# Reading a nanobody interface, side chain by side chain

The target is a bAvd-like domain-containing protein from Halomonadaceae, possibly just one domain of it, and the binder is a 120-residue nanobody.

Target sequence: MKEAPKRVQPLAIVERYDQAVAYLYPIIQNIPRRHGRYRDKLLDALFAVPGLIYTAAKSNQVSRIYHADAALAELRWLLRFAAAPAQKLITTHQHETASIHLAEVGKMVGAWINAKR

Starting nanobody: QVQLQESGGGLVQPGGSLRLSCAASGSDFDPYIMGWYRQDPGKGRELVALIIGVTIETYAGSVKGRFTISRDNAKNTVYLEMSSLKPEDTAVYYCNAGNFSGGYRFLQFWGQGTQVTVSS

Co-folded model of the target and the binder:
Amino acid sequence: MKEAPKRVQPLAIVERYDQAVAYLYPIIQNIPRRHGRYRDKLLDALFAVPGLIYTAAKSNQVSRIYHADAALAELRWLLRFAAAPAQKLITTHQHETASIHLAEVGKMVGAWINAKR
Amino acid sequence: QVQLQESGGGLVQPGGSLRLSCAASGSDFDPYIMGWYRQDPGKGRELVALIIGVTIETYAGSVKGRFTISRDNAKNTVYLEMSSLKPEDTAVYYCNAGNFSGGYRFLQFWGQGTQVTVSS
């Protein structure tokens, strides 16, 4: 019966996101100091998402859920750029694995938006 | 404003055990993520263990089954219980903690490190 889910809860989205953090945090921390501004931007983007999810849950406004979704999209963009051949700050494999994590979170956020329409 | 202080390092024989502690001061800090890294001279810092929120603990493959991370929220302290220590665990161990500030800024802090030496 756990495979027939009801509406996705905001806490469940954060719990899934914690798994993405567990993967990404040590990878981003290893970005060399010479790229420190970009590393710090990635950290900011990584940790912006939980706060936006909690804010959206507290407000119960669908517009706030879209803000969390946009933050997730920005993080995915920053990771794609970090993996690009010109940067090579993370590997292609690391980017692919992170994308799987973030896609699962995105599906949960999308379900949350649909439930509030 | 947050300061992290490691303790518990030292010299131990192979197969031995140590408990590292990292106390956080700066009264309003409730870190979302805490963890331990280690570093050999001339290399980058290697993840050892992370604790994220309340429930997620992640370990480097080289320490799984031998090391356990935990935290005591009442004391703002994170621990690393190390057992079955090997010479390759020799390193400076650094505590790391972080939280988001104002929703978009990640604040992180590092301790000064504590030496662990595993040698017969």

Nothing here is measured in a laboratory: every structure and every outcome comes from computer prediction. Numbering is sequential along each chain rather than following an antibody scheme.

The starting design lies against a helical face of the target. In the binder's CDR1, Tyr32 and Ile33 rest on target Phe47. Its framework Leu47 and CDR2 Leu50 cover target Pro26, while its Ile52 sits near target Val21. In CDR3, Phe100 and Phe106 also meet target Phe47, and Asn96 and Gln108 hydrogen-bond to target Tyr25 and Gln29, respectively. This design is the first running best, and each variant is made from, and compared with, the running best of the moment.

## CDR2 and CDR3 on the helical face

Binder Ile52 packs against target Asp18, Val21 and Ala22. Is the Ile52→Gln variant worse at binding than the running best?

Prediction: Yes, far worse. No reliable pose emerges. A polar amide probably suits the small, nonpolar Val21 and Ala22 of the target poorly.

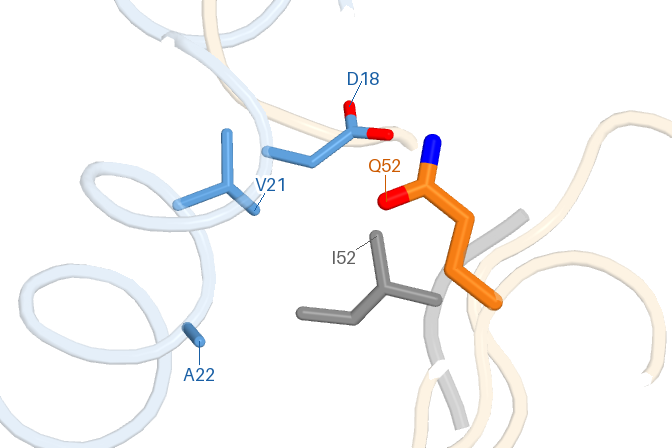
Ile52→Gln laid onto the earlier pose near target Asp18, Val21 and Ala22, with the old side chain gray, the new one orange and target residues blue. Throughout, dashed lines are the polar contacts of just the one model drawn; the discussion ignores those that don't recur across predictions.

Binder Arg105 only grazes target Asp44. What happens to affinity when Arg105→Tyr is introduced?

Prediction: Affinity falls sharply. The variant cannot be placed with confidence. So light a contact hardly explains this, though losing a positive charge near an aspartate may contribute.

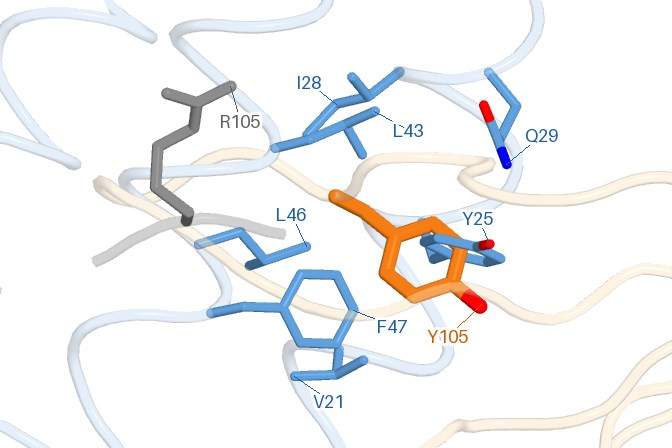
Arg105→Tyr laid onto the earlier pose, with target Tyr25, Leu43 and Phe47 among the residues drawn.

Binder Ile56 brushes target Asp18, Gln19 and Ala22. Does Ile56→Met enhance binding?

Prediction: No, binding is about the same. Methionine packs against all three, but more nonpolar contact on this partly polar patch seems to bring little.

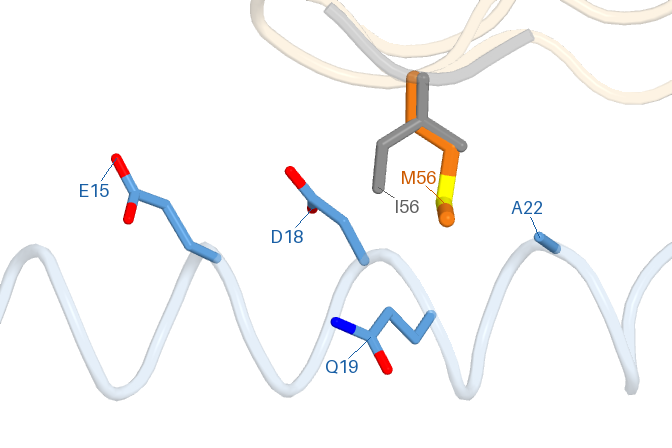
Ile56→Met with target Glu15, Asp18, Gln19 and Ala22.

Binder Phe100 lies on target Phe47 and Pro50. Binder Phe106 packs against target Tyr25, Leu43 and Phe47, with a backbone hydrogen bond to Asp44. Is a variant with Phe100→Leu and Phe106→Trp worse at binding?

Prediction: No, it is roughly equivalent. Leucine keeps only target Phe47, while tryptophan retains every contact of its predecessor. Both remain hydrophobic, which may be why the pair is tolerated.

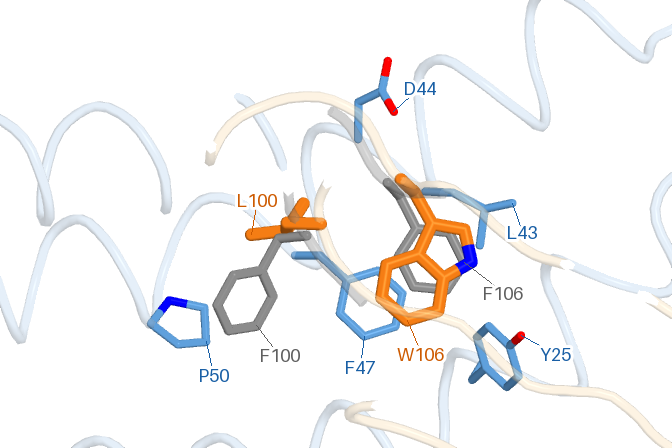
Phe100→Leu and Phe106→Trp with target Tyr25, Leu43, Asp44, Phe47 and Pro50.

Binder Gly103 scarcely reaches target Ala48. How does affinity respond to Gly103→Ile?

Prediction: It holds steady. Isoleucine finds target Leu52, but this contact at the rim apparently adds little.

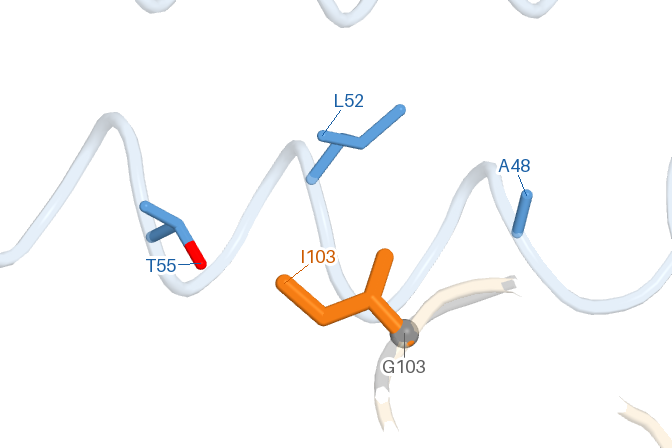
Gly103→Ile with target Ala48, Leu52 and Thr55.

Binder Ile33 packs on target Tyr25 and Phe47, and binder Gln108 hydrogen-bonds to target Gln29. Do Ile33→Val and Gln108→Glu together enhance binding?

Prediction: No, they reduce it. The model finds no trustworthy pose. Valine may leave a gap, or glutamate may miss the amide's hydrogen-bond donor; the pair cannot tell us which.

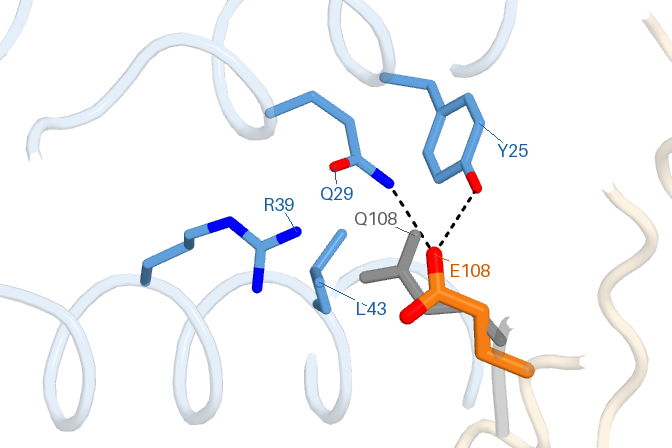
Gln108→Glu with target Tyr25, Gln29, Arg39 and Leu43.

## Around target Glu15 and Asp18, and the CDR3 rim

Binder Ile52 meets target Asp18, Val21 and Ala22, while binder Thr55 has no lasting contact. Is the variant with Ile52→Val and Thr55→Arg worse at binding?

Prediction: No, it is better, and it becomes the running best with both replacements. Valine keeps the same three partners, and arginine forms a salt bridge with target Glu15. Elsewhere, binder Tyr104 gains a hydrogen bond to target Thr55. The new charge pair is a plausible cause, though neither replacement is tested alone.

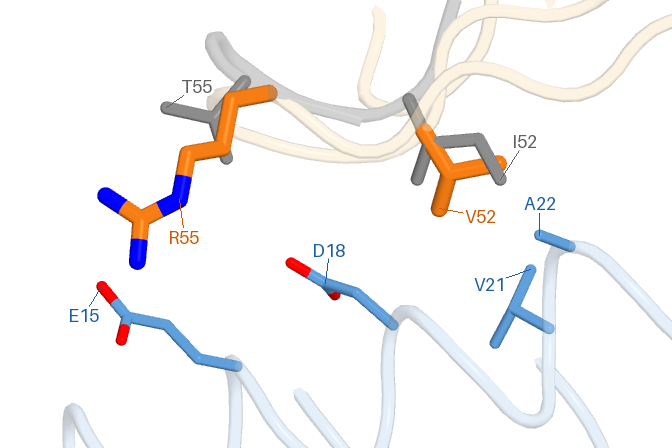
Ile52→Val and Thr55→Arg with target Glu15, Asp18, Val21 and Ala22.

Binder Gly98 lightly touches target Tyr25 and Phe47. Binder Tyr104 packs on target Ala48, Gly51 and Leu52 and hydrogen-bonds to target Thr55. What happens to affinity with Gly98→Ile and Tyr104→Val?

Prediction: It stays about level. Isoleucine packs on both target rings, but valine makes no stable contact, and binder Phe106 loses target Tyr25 and its bond to Asp44. Gains and losses may cancel.

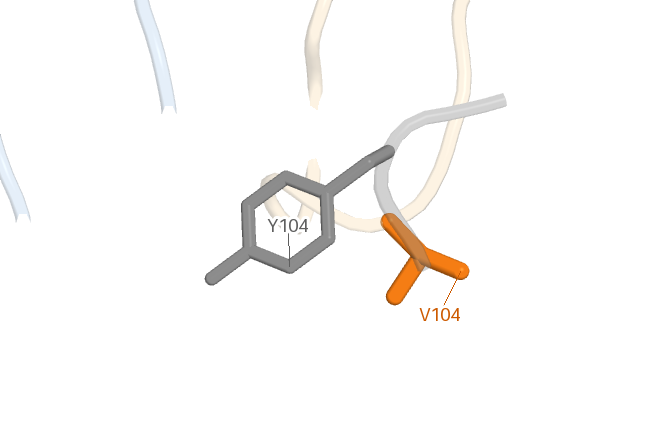
Tyr104→Val, with the old binder laid onto the new pose and no target residue close enough to draw.

Binder Tyr32 hydrogen-bonds to target Asp18 and packs against it and target Val21, Phe47 and Pro50. Does Tyr32→Arg enhance binding?

Prediction: Yes, greatly, and Arg32 joins the running best. It forms a salt bridge with target Asp18 while still lying against Phe47 and Pro50. Arginine probably suits this spot because its charged tip answers the acid while its long stem covers nonpolar surface. Binder Tyr104 gives up its hydrogen bond, suggesting that bond is dispensable.

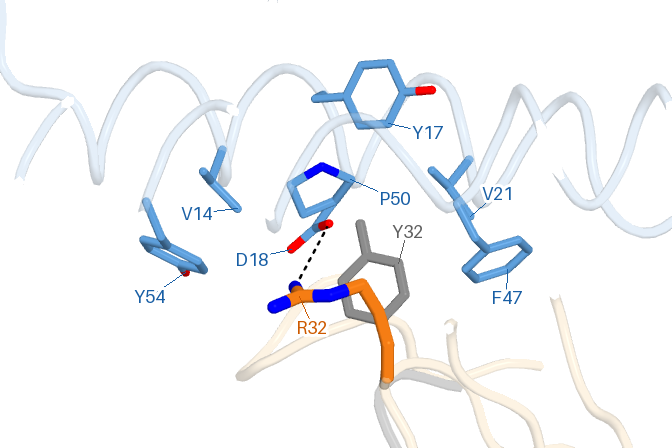
Tyr32→Arg with target Asp18, Val21, Phe47 and Pro50 among its neighbors.

## Around target Tyr25, Gln29 and Phe47

Binder Tyr104 now just skims target Asp44, while binder Phe106 packs on target Tyr25, Leu43 and Phe47 and bonds through its backbone to Asp44. Is a variant with Tyr104→Lys and Phe106→Met worse at binding?

Prediction: Yes, it is worse. Both new residues keep the old partners, and lysine forms no salt bridge. The contacts do not explain the drop, although a flexible methionine may fill the site less well than a ring.

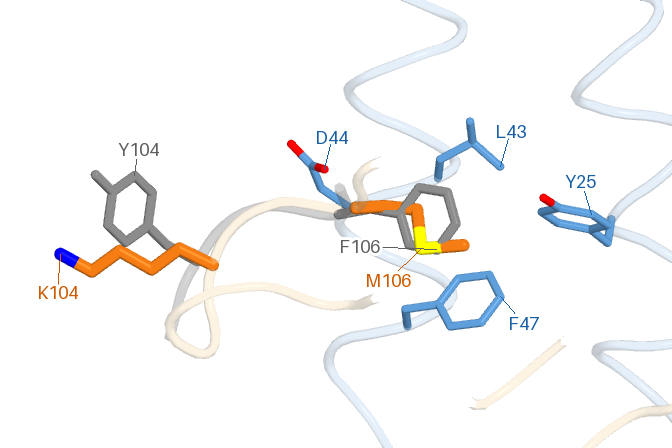
Tyr104→Lys and Phe106→Met with target Tyr25, Leu43, Asp44 and Phe47.

Binder Gln108 now hydrogen-bonds to both target Tyr25 and Gln29. What does Gln108→His do to affinity?

Prediction: Affinity drops steeply. Histidine keeps both bonds, so the contacts offer no explanation. Perhaps its rigid ring fits less comfortably than a flexible amide.

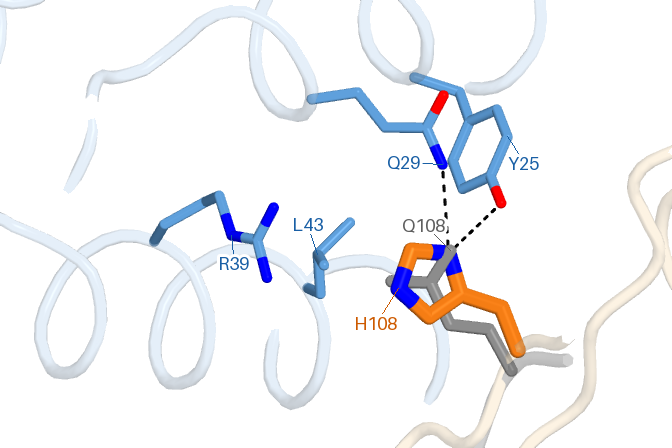
Gln108→His with target Tyr25, Gln29, Arg39 and Leu43.

Take the same binder Gln108, bonded to target Tyr25 and Gln29. Does Gln108→Phe enhance binding?

Prediction: No, it greatly reduces it. Phenylalanine packs on target Gln29 and Leu43 but can make neither hydrogen bond. Together with histidine, this suggests that both shape and polarity matter here.

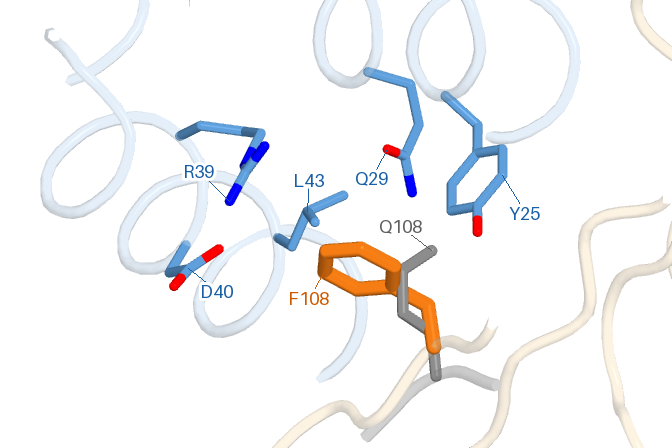
Gln108→Phe with target Tyr25, Gln29, Arg39, Asp40 and Leu43.

Binder Ile33 sits against target Tyr25 and Phe47. Is the Ile33→Leu variant worse at binding?

Prediction: Yes, much worse. Leucine touches the same rings, but binder Arg32, Thr58 and Phe100 each lose a contact. Moving the side chain's branch point may disturb a close fit.

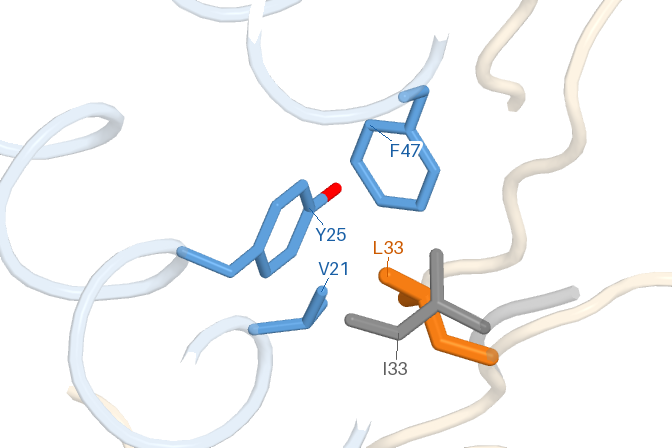
Ile33→Leu with target Val21, Tyr25 and Phe47.

Binder Ile56 rests on target Asp18 and Gln19, and binder Phe106 on target Tyr25, Leu43 and Phe47. What happens to affinity with Ile56→Phe and Phe106→Tyr?

Prediction: It falls a long way. The new phenylalanine also reaches target Glu15, but tyrosine loses target Tyr25, and binder Arg32 leaves target Phe47 and Pro50. Either a greasy ring among polar residues or a hydroxyl in a nonpolar site could be responsible.

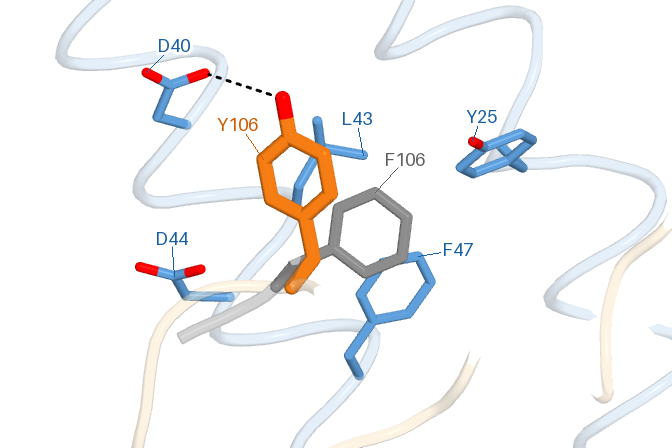
Phe106→Tyr with target Tyr25, Asp40, Leu43, Asp44 and Phe47.

Consider binder Phe106 alone, against target Tyr25, Leu43 and Phe47. Does Phe106→Leu enhance binding?

Prediction: No, it weakens it severely. Leucine keeps target Leu43, Phe47 and the backbone bond to Asp44 but misses Tyr25, and binder Arg32 again loses its packing. Since the earlier tryptophan pair is tolerated, a large, mostly nonpolar ring seems to matter more than any single contact.

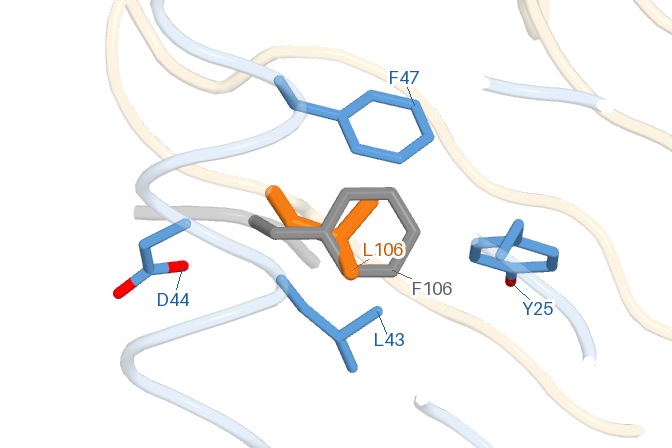
Phe106→Leu with target Tyr25, Leu43, Asp44 and Phe47.

## CDR2, CDR3 and the target's acidic residues

Binder Val52 packs on target Asp18, Val21 and Ala22, and binder Arg105 is in marginal contact with target Asp44. Is the variant with Val52→Thr and Arg105→Gly worse at binding?

Prediction: Yes, it is worse. Threonine hydrogen-bonds to target Asp18 but loses Val21 and Ala22, while glycine remains barely in touch with target Asp44. The result fits a nonpolar preference at binder position 52, though removing the arginine could equally contribute.

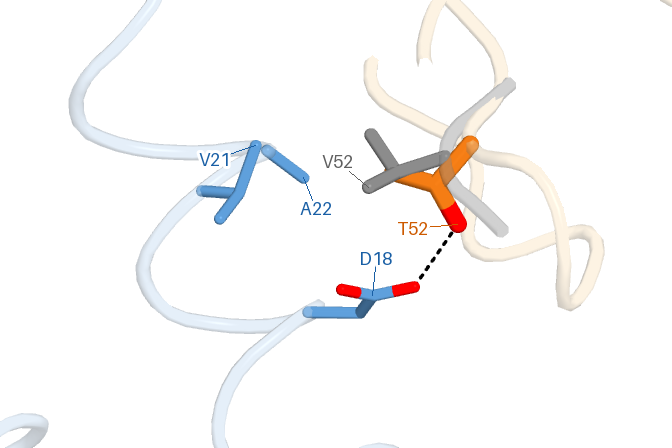
Val52→Thr with target Asp18, Val21 and Ala22.

Binder Arg105 grazes target Asp44, and binder Gln108 bonds to target Tyr25 and Gln29. How does affinity change with Arg105→His and Gln108→Asn?

Prediction: It falls. Histidine hydrogen-bonds to target Asp44, but the shorter asparagine reaches only target Gln29, and binder Arg32 loses its salt bridge. Reduced reach or reduced charge might be to blame.

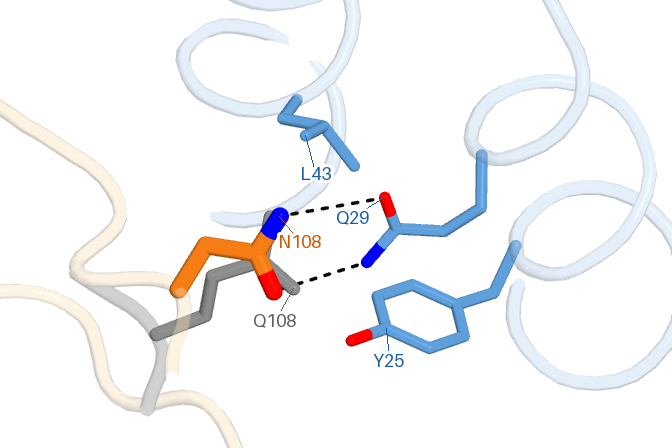
Gln108→Asn with target Tyr25, Gln29 and Leu43.

Binder Ile56 packs against target Asp18 and Gln19. Does Ile56→Thr enhance binding?

Prediction: Yes, it does, and Thr56 enters the running best. Its partners are unchanged, so the contacts do not account for the gain. A small polar side chain may simply suit these polar neighbors better than isoleucine, methionine or phenylalanine.

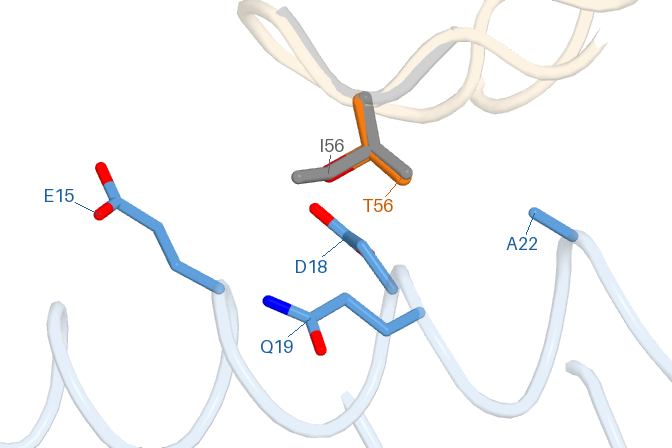
Ile56→Thr with target Glu15, Asp18, Gln19 and Ala22.

Binder Arg55 forms a salt bridge with target Glu15, and binder Tyr104 hardly touches target Asp44. Is a variant with Arg55→Lys and Tyr104→Phe worse at binding?

Prediction: No, it is about equivalent, and the running best stands. Lysine only brushes target Glu15, and phenylalanine stays as peripheral as tyrosine. A nearby positive charge may be enough without a firm salt bridge.

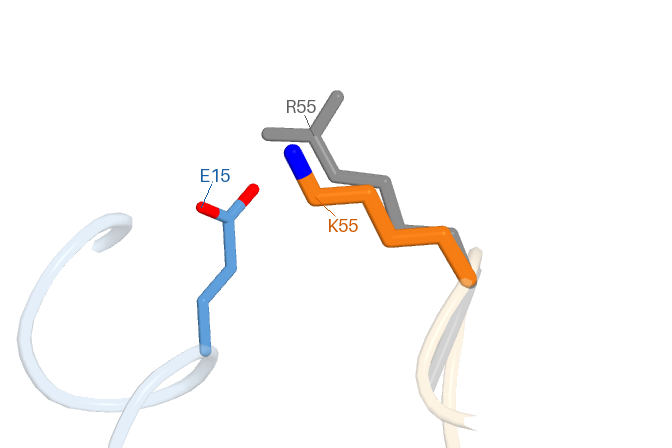
Arg55→Lys with target Glu15.

## What this target wants from a binder

The best design overall carries Tyr32→Arg, Ile52→Val, Thr55→Arg and Ile56→Thr. It is predicted to bind far better than the start, with a confidently modelled interface.

Final nanobody: QVQLQESGGGLVQPGGSLRLSCAASGSDFDPRIMGWYRQDPGKGRELVALIVGVRTETYAGSVKGRFTISRDNAKNTVYLEMSSLKPEDTAVYYCNAGNFSGGYRFLQFWGQGTQVTVSS

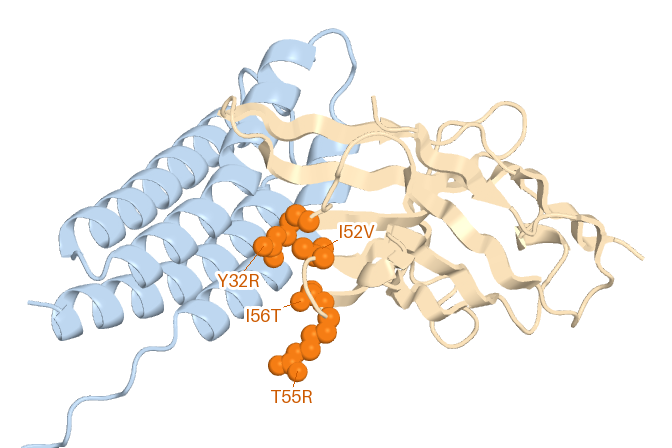
The whole final complex, with the target pale blue, the binder pale orange and side chains that differ from the start as orange spheres.

The predictions favor a closely fitted nonpolar center on target Tyr25, Leu43 and Phe47, supplied by binder Ile33 and a large ring such as Phe106. They also favor valine or isoleucine at binder position 52, over target Val21 and Ala22, and glutamine at 108, bonding to target Tyr25 and Gln29.

Around that center, they favor positive charges facing the target's acids. Binder Arg32 against target Asp18 has the clearest support. Binder Arg55 pairs with target Glu15, though lysine appears acceptable, and binder Arg105 forms a salt bridge with target Asp44 in the final model. Small, polar threonine is preferred at binder position 56.

In the binder, the predictions argue against polar residues at 52, leucine at 33 or 106, rings at 108 and giving up Arg105. Extra nonpolar contact at 56 or 103 brings no predicted gain, so matching shape and charge appears to count for more than touching more of the target.